The target is a BolA-like protein from Opisthokonta.

Target sequence: MSSAAQGGPVELSIREKLTTLLSPSELMITNDSWKHRHHAPMRAQGGGSGETHFSVDVVSDTFKGKTTIQRHRMIHAALADEFAQGLHALSLKTKTEEEFQKATSA

Starting antibody Fv, numbered sequentially along each chain: VH: QVQLRESGPGLVKPSQTLSLTCTVSGDSVSNPDAYWNWIRQRPGRGLEWIGYILDDGKTNYNPSLRSRIAISLETAKNQLSLRLSSVSAADTAIYYCARAGHSDDGVTVFLYLDFWGQGTLVTVSS VL: DIQMTQSPSSLSASVGDRVTITCRASHNIYEHLNWYQQKPGKAPKLLIYAADNLQSGVPSRFSGSGSRTDFTLTISSLQPEDFAAYYCQQSLSPFPTFGQGTRLEIK

A model of the two together, with the target as the first chain:
């Protein structure tokens, strides 16, 4: 189900690929690209969608038995096309459902 | 203790391929938690990341050099290699191999180059 | 590509001085910032990882601070062995980039 705050093509691709890869119980994708415009807010120069930075908070039991670095690597591998096409950075937070419950109960 | 040592020809002619080997001891190139990197430093310049290779052979390359880079593993010898094609004088540099280790807080991963080789000078000259 | 800009490019200081080197990222890199020391003729050595974590074996006179785009490396009491080049490096991106370096000379 699409949200009213529809993202551009990179955000939608990230959402689709991570949903398929992880079947997440929580998936929050934030476009952080706009947080860098205070220096020189201008139109995109040299092409691209302007979608270069995202934060992803994801909760999935697909992560059970995987270390944090393993989770990081599987997500980066799944998004290799996006990195090749202009994605600069991805700030990741990954949790199992159990880890998520502990964090919200503390 | 983890040690890395670069080796290869010190002189390469223009338009040829620069080829270097990095021998690792105290860790395995098959370590699934490590990233195996090449970095270079041109004369009077700072550090420039070239690329890395993972234990499964997947690579990631500096976009400005990507068309000329090939990094590979030789697991039987516990080595990684760098090939840089079509070299010119601009490729004269000290070349380092380095391991990236990591830390995490259980949710976020931080990567950093914790062990470096001593470096090897490669001169591109006719 | 995330650009890293260091300031100053070089400085001279006396033994015992407090020295500060800054690093600015072109994009928010959160705390994904590392500092390296390179002595003349030697390979770089990791000093600080994740903005403010001191690497094992590094003297406590070294410290890091900052987040997002602005970062600082501080040497609280300069020693003769701290004569070196210093580099910051972002590791948020799968394409790490280094600052241009800061050369520290001892008067």

All structures, and every verdict on whether binding rose, fell or held steady, came from computation rather than measurement.

The first variant combined VH K58R in CDR-H2 with VL S93Y in CDR-L3. VH K58 had no stable contact with the target, while VL S93 hydrogen-bonded to the backbone of target H88. Predicted affinity was higher, and this variant replaced the starting design as the reference, the best design so far. VL Y93 lay against target H76 and F83 and formed a main-chain hydrogen bond with target L90. VH R58 sat near the like charge of target R73, which gained a salt bridge to VH D56 as VH Y35 loosened its hold. The backbone of VH V107 also gained hydrogen bonds to target H72 and T94. Aromatic packing by the tyrosine was a plausible source of the gain, although neither mutation was tested alone.

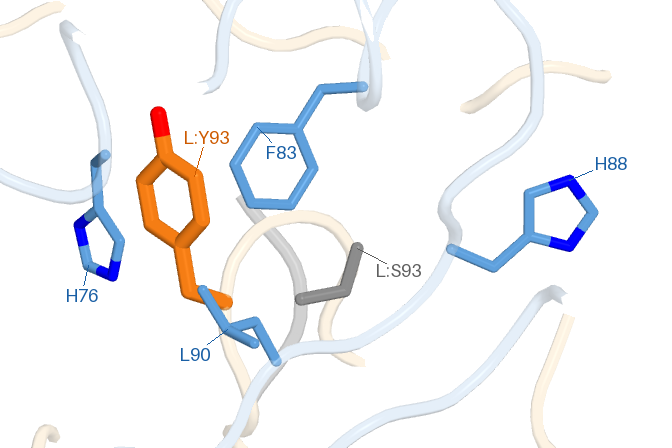
VL S93Y beside target H76, F83, H88 and L90, with the old side chain in gray, the new one in orange and target residues in blue. Each close-up shows one of several predicted models, with close polar atoms joined by dashes; the text follows the consensus of the predictions, so the two can differ.

VH V107S changed a CDR-H3 valine that rested against target K93 and K95 and hydrogen-bonded through its backbone to target H72 and T94. The predicted effect was positive, and the variant became the reference. Serine kept the backbone bonds and exchanged the packing for a hydrogen bond to target K95. A small, neutral, polar side chain probably suited this lysine-flanked stretch of strand better than a branched hydrocarbon.

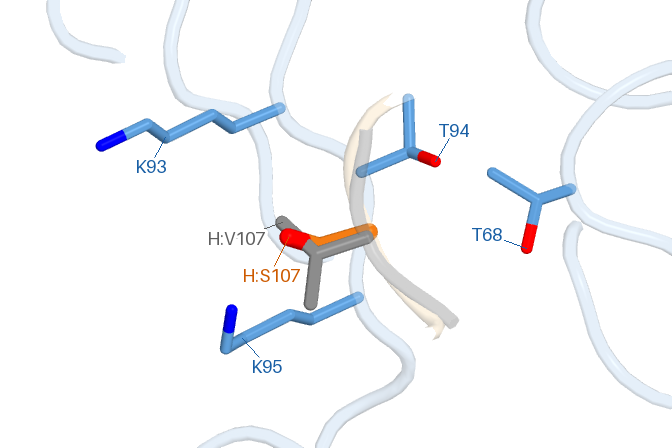
VH V107S with target T68, K93, T94 and K95.

Two residues along the same loop, VH V109R replaced a valine nestled against T68, I69 and H72 of a target helix. Predicted affinity was far lower, and the mutation was discarded. No reliable binding pose emerged. Arginine was probably too long and too polar for this compact site, and it would have brought a positive charge near target R73.

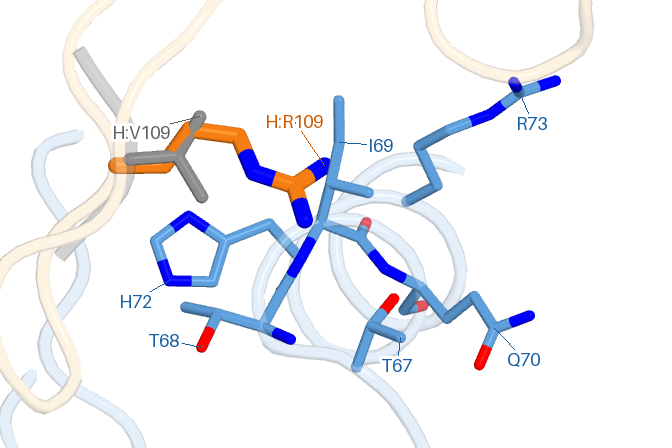
VH V109R, overlaid on the reference pose, with target T68, I69, H72 and R73.

The next variant carried VH Y35H, VH D104N and VL H27F. VH Y35 only grazed target I69, R73 and H76, and VH D104 leaned on target T68. VL H27, in CDR-L1, contacted target S33, K35 and H53 and hydrogen-bonded to the S33 backbone. The predicted effect was strongly negative, so the reference stood. The complex could not be modelled with confidence. A phenylalanine ring cannot make the hydrogen bonds of histidine, which may have mattered, but either VH mutation could also have been responsible.

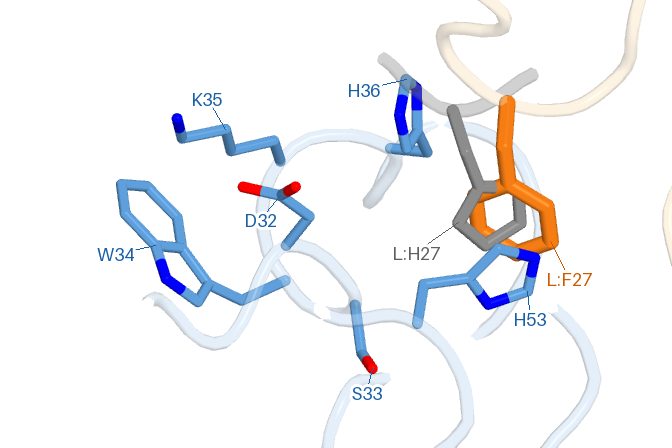
VL H27F with target S33, K35, H36 and H53.

VH D33F, G106A and S107A were introduced together. VH D33, in CDR-H1, made only glancing contact with target I69. The backbone of VH G106 bonded to target T68, while VH S107 bonded to target H72, T94 and K95. Predicted affinity was much lower, and none of the three was kept. With no dependable pose, the cause remained open. Glycine permits backbone angles that alanine resists, so the CDR-H3 loop may have been distorted. The lost serine hydroxyl and the bulky phenylalanine were other candidates.

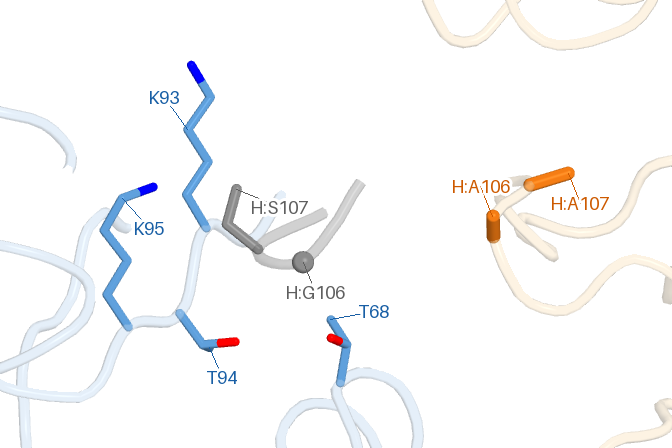
VH G106A and S107A, superimposed on the reference pose, with target T68, K93, T94 and K95.

Another variant paired VH L54R with VH S107D. The CDR-H2 leucine lay along target R73, and the serine made its hydrogen bonds to target H72, T94 and K95. This pair had a large negative predicted effect and was dropped. VH R54 still touched target R73, but now set one positive charge beside another. VH D107 formed a salt bridge with target K95 and contacted K93, yet the backbone bonds to H72 and T94 disappeared. Charge repulsion, the lost backbone bonds or both probably outweighed the new salt bridge.

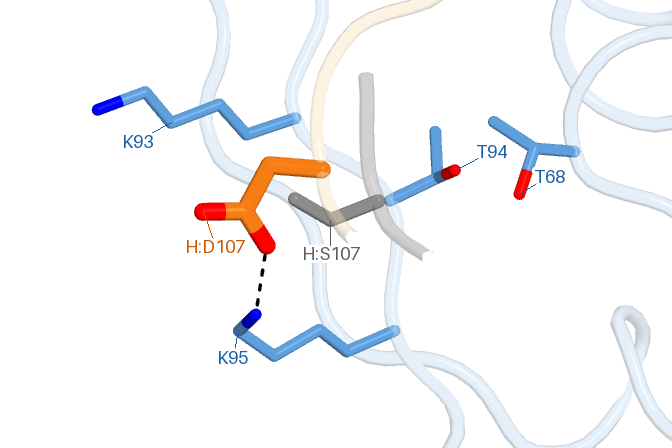
VH S107D with target T68, K93, T94 and K95.

VH D56N removed the charge from a CDR-H2 aspartate that formed a salt bridge with target R73. Predicted affinity was essentially unchanged, and the reference was retained. The asparagine made no lasting target contact, VH R58 no longer sat close to target R73, and VH S107 lost its bond to target K95. The salt bridge thus appeared dispensable, perhaps because VH D55 still paired with the same arginine, or because reduced repulsion from VH R58 offset the loss.

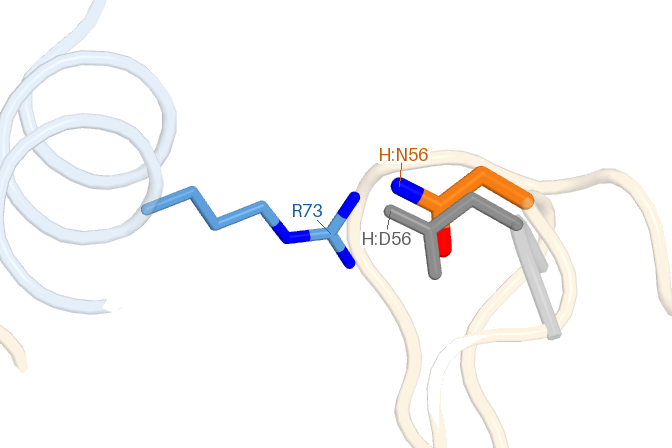
VH D56N with target R73.

VH V109I, VL L92V and VL Y93W then altered both CDR3 loops. VH V109 contacted target T68, I69 and H72, VL L92 covered target A89 and S91, and VL Y93 engaged target H76, F83 and L90. The predicted effect was negative, and the set was not adopted. The isoleucine and tryptophan kept the partners of their predecessors, while VL V92 touched target A89 and L90 in place of A89 and S91. VH G106 lost its backbone bond to target T68, although VH D104 gained a hydrogen bond there. These small rearrangements did not clearly explain the decline.

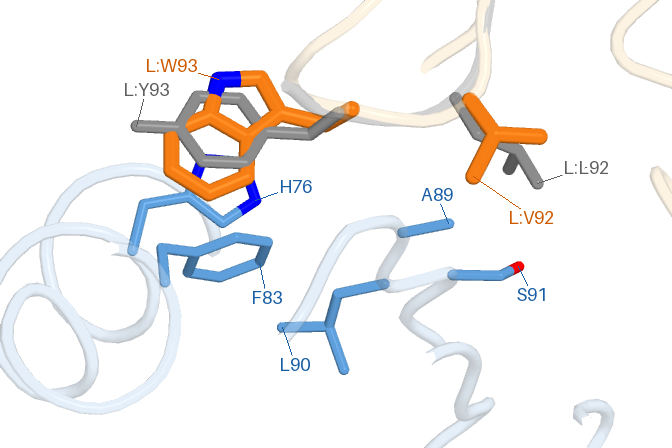
VL Y93W and L92V with target H76, F83, A89, L90 and S91.

In the following variant, VH D33S changed the aspartate that brushed target I69, and VL L92P changed the leucine over target A89 and S91. Predicted affinity fell sharply, leaving the reference in place. No trustworthy pose was obtained. Proline was the likelier cause, since it restricts the backbone and here adjoined VL Y93, whose main chain paired with the target strand. The serine could not be excluded, however.

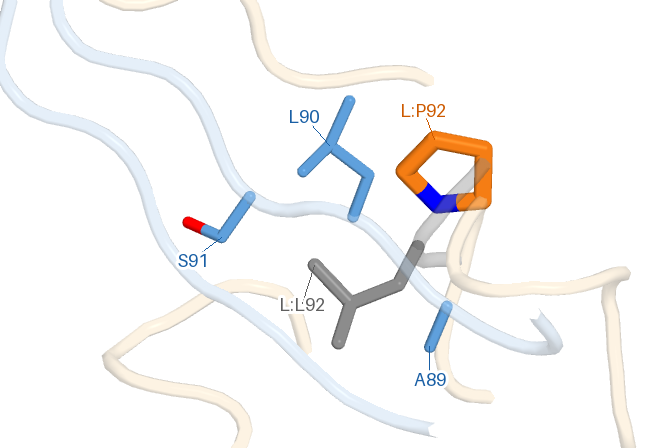
VL L92P, placed on the reference pose, with target A89, L90 and S91.

Two tyrosines were replaced in VL Y30I and VL Y93F. VL Y30, in CDR-L1, hydrogen-bonded to target D32 and S55 and lay against them and target S91. VL Y93 rested on target H76 and F83 and bonded to the L90 backbone. The variant had lower predicted affinity and was set aside. VL F93 preserved the contacts of the tyrosine, whereas VL I30 kept only a faint touch on target S91. This pointed to position 30, where isoleucine could supply neither the reach nor the hydrogen bonds of tyrosine, though the mutations were not separated.

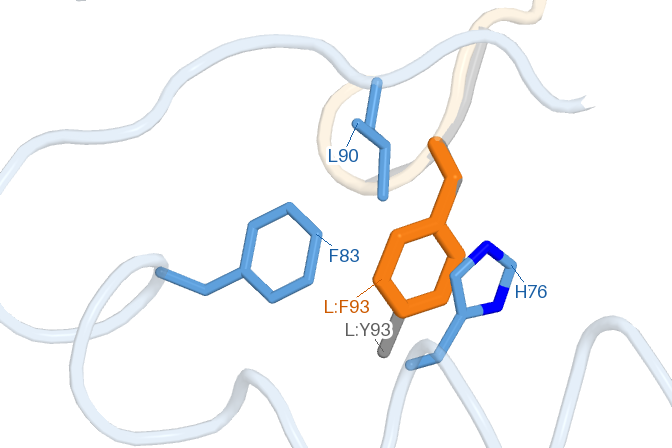
VL Y93F with target H76, F83 and L90.

VL F95T, made alone, changed a CDR-L3 phenylalanine that lay against target H88. Its predicted effect was strongly negative, and it was not carried forward. The binder could no longer be placed reliably on the target. The large ring may have been needed to cover the histidine, to support the shape of CDR-L3, or both.

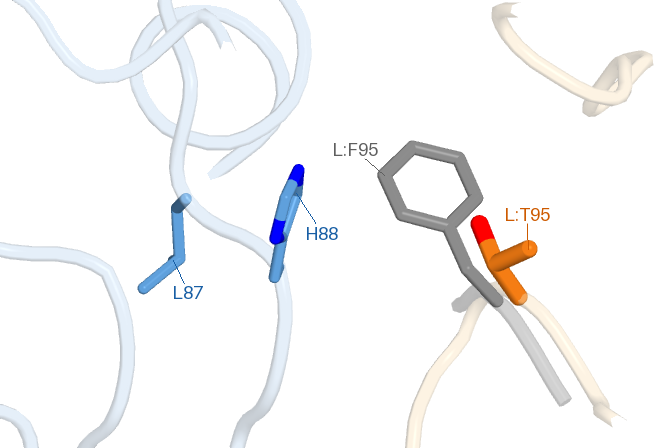
VL F95T with target L87 and H88.

VH D55N, VH T108I and VL F95L formed the next combination. VH D55 made a salt bridge with target R73, VH T108 lightly touched target T68, H72, L92 and K93, and VL F95 contacted target H88. Predicted affinity was far below that of the reference, which was kept. The modelled pose was too uncertain to interpret. Loss of the phenylalanine might have sufficed, as it had with threonine, so the result did not establish separate roles for the two VH residues.

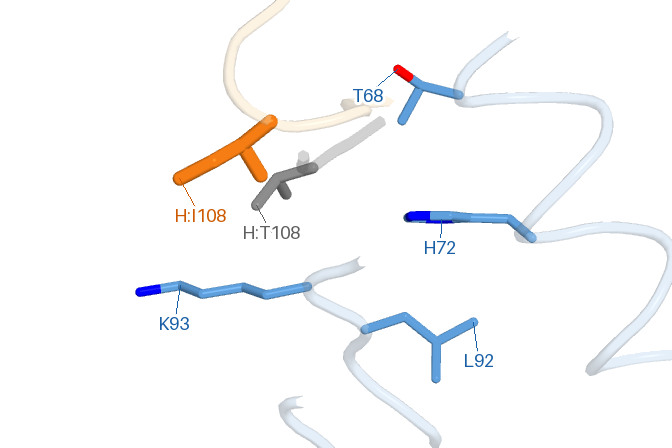
VH T108I, overlaid on the reference pose, with target T68, H72, L92 and K93.

VL Y93H and VL F95K changed the CDR-L3 tyrosine on target H76 and F83 and the phenylalanine on target H88. The predicted effect was negative by a wide margin, and both were discarded. Again no credible pose emerged. Making both side chains more polar probably weakened the packing of this loop, in keeping with the other replacements of VL F95.

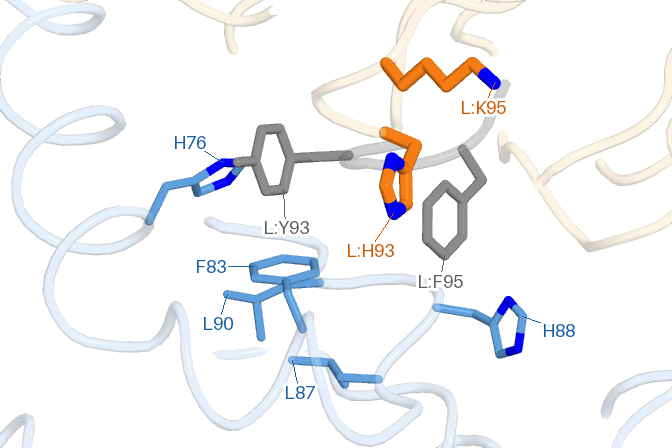
VL Y93H and F95K with target H76, F83, L87, H88 and L90.

A further variant combined VH D33L with VL N28T and VL I29V in CDR-L1. VH D33 skimmed target I69, VL N28 skimmed target D32, and VL I29 had no persistent target contact. Predicted affinity was higher, and this became the new reference. VL T28 now sat firmly against target D32, while VH L33 remained marginal and VL V29 still made no stable contact. Closer packing by the threonine may have helped, but the gain could not be assigned to one mutation. VH S107 lost its hydrogen bond to target K95, suggesting that this bond was not essential.

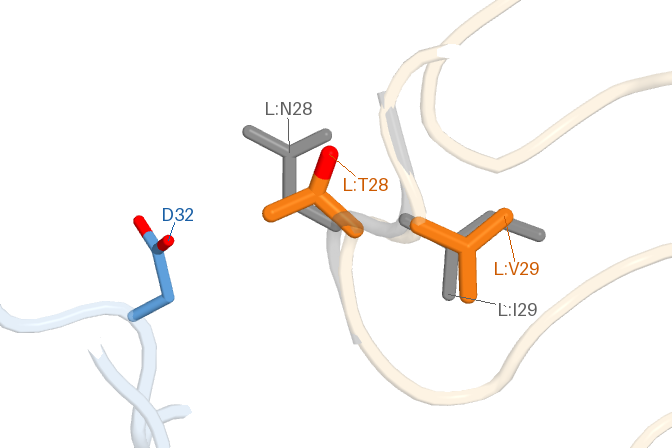
VL N28T and I29V with target D32.

VL Y30H was tested with VL P96F. The tyrosine bonded to target D32 and S55 and also touched target S91, whereas the CDR-L3 proline had no regular target partner. The predicted effect was neutral, so the reference did not change. VL H30 kept only the hydrogen bond to target S55, and VL F96 made no stable contact. A polar ring able to reach S55 may have been enough at position 30, unless the phenylalanine compensated indirectly.

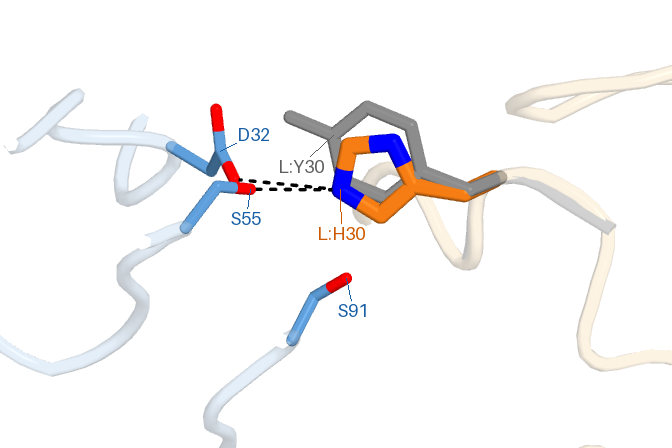
VL Y30H with target D32, S55 and S91.

The best design overall carried VH D33L, K58R and V107S together with VL N28T, I29V and S93Y. Its predicted affinity was far higher than that of the starting design, and its interface was modelled with confidence.

Final sequence: VH: QVQLRESGPGLVKPSQTLSLTCTVSGDSVSNPLAYWNWIRQRPGRGLEWIGYILDDGRTNYNPSLRSRIAISLETAKNQLSLRLSSVSAADTAIYYCARAGHSDDGSTVFLYLDFWGQGTLVTVSS VL: DIQMTQSPSSLSASVGDRVTITCRASHTVYEHLNWYQQKPGKAPKLLIYAADNLQSGVPSRFSGSGSRTDFTLTISSLQPEDFAAYYCQQSLYPFPTFGQGTRLEIK

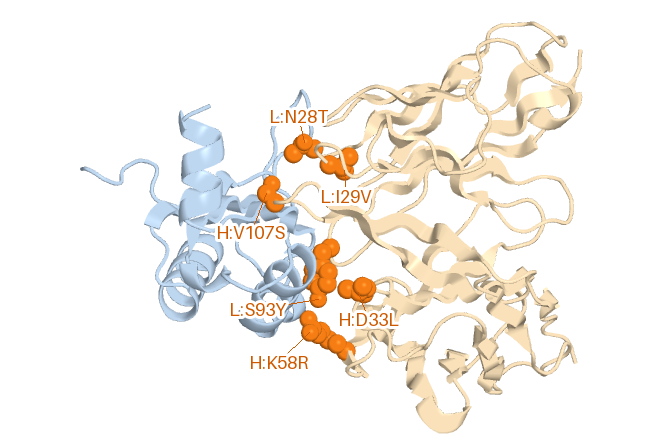
The whole final complex, with the target in pale blue, the binder in pale orange and side chains that differ from the start as orange spheres.

Against this target, the predictions favored a CDR-H3 that placed a compact hydrophobic residue, VH V109, on target T68, I69 and H72. They also favored VH G106 and a small, neutral VH S107, with backbone bonds to target T68, H72 and T94. Around target R73, the best design kept VH L54 and the acidic VH D55, while the charge of VH D56 appeared optional.

On the VL side, the predictions favored tyrosine at 93 against target H76 and F83, leucine at 92 over the target strand, and phenylalanine at 95 against target H88. In CDR-L1, they favored a hydrogen-bonding ring at 30 near target S55, with H27 retained and T28 against target D32.

The clearest things to avoid were arginine at VH 109 and threonine in place of VL F95, each predicted to be very damaging alone. Evidence from combinations also argued against other replacements of VL F95, proline at VL 92, isoleucine at VL 30, arginine at VH 54, and changes that cost CDR-H3 its backbone hydrogen bonds.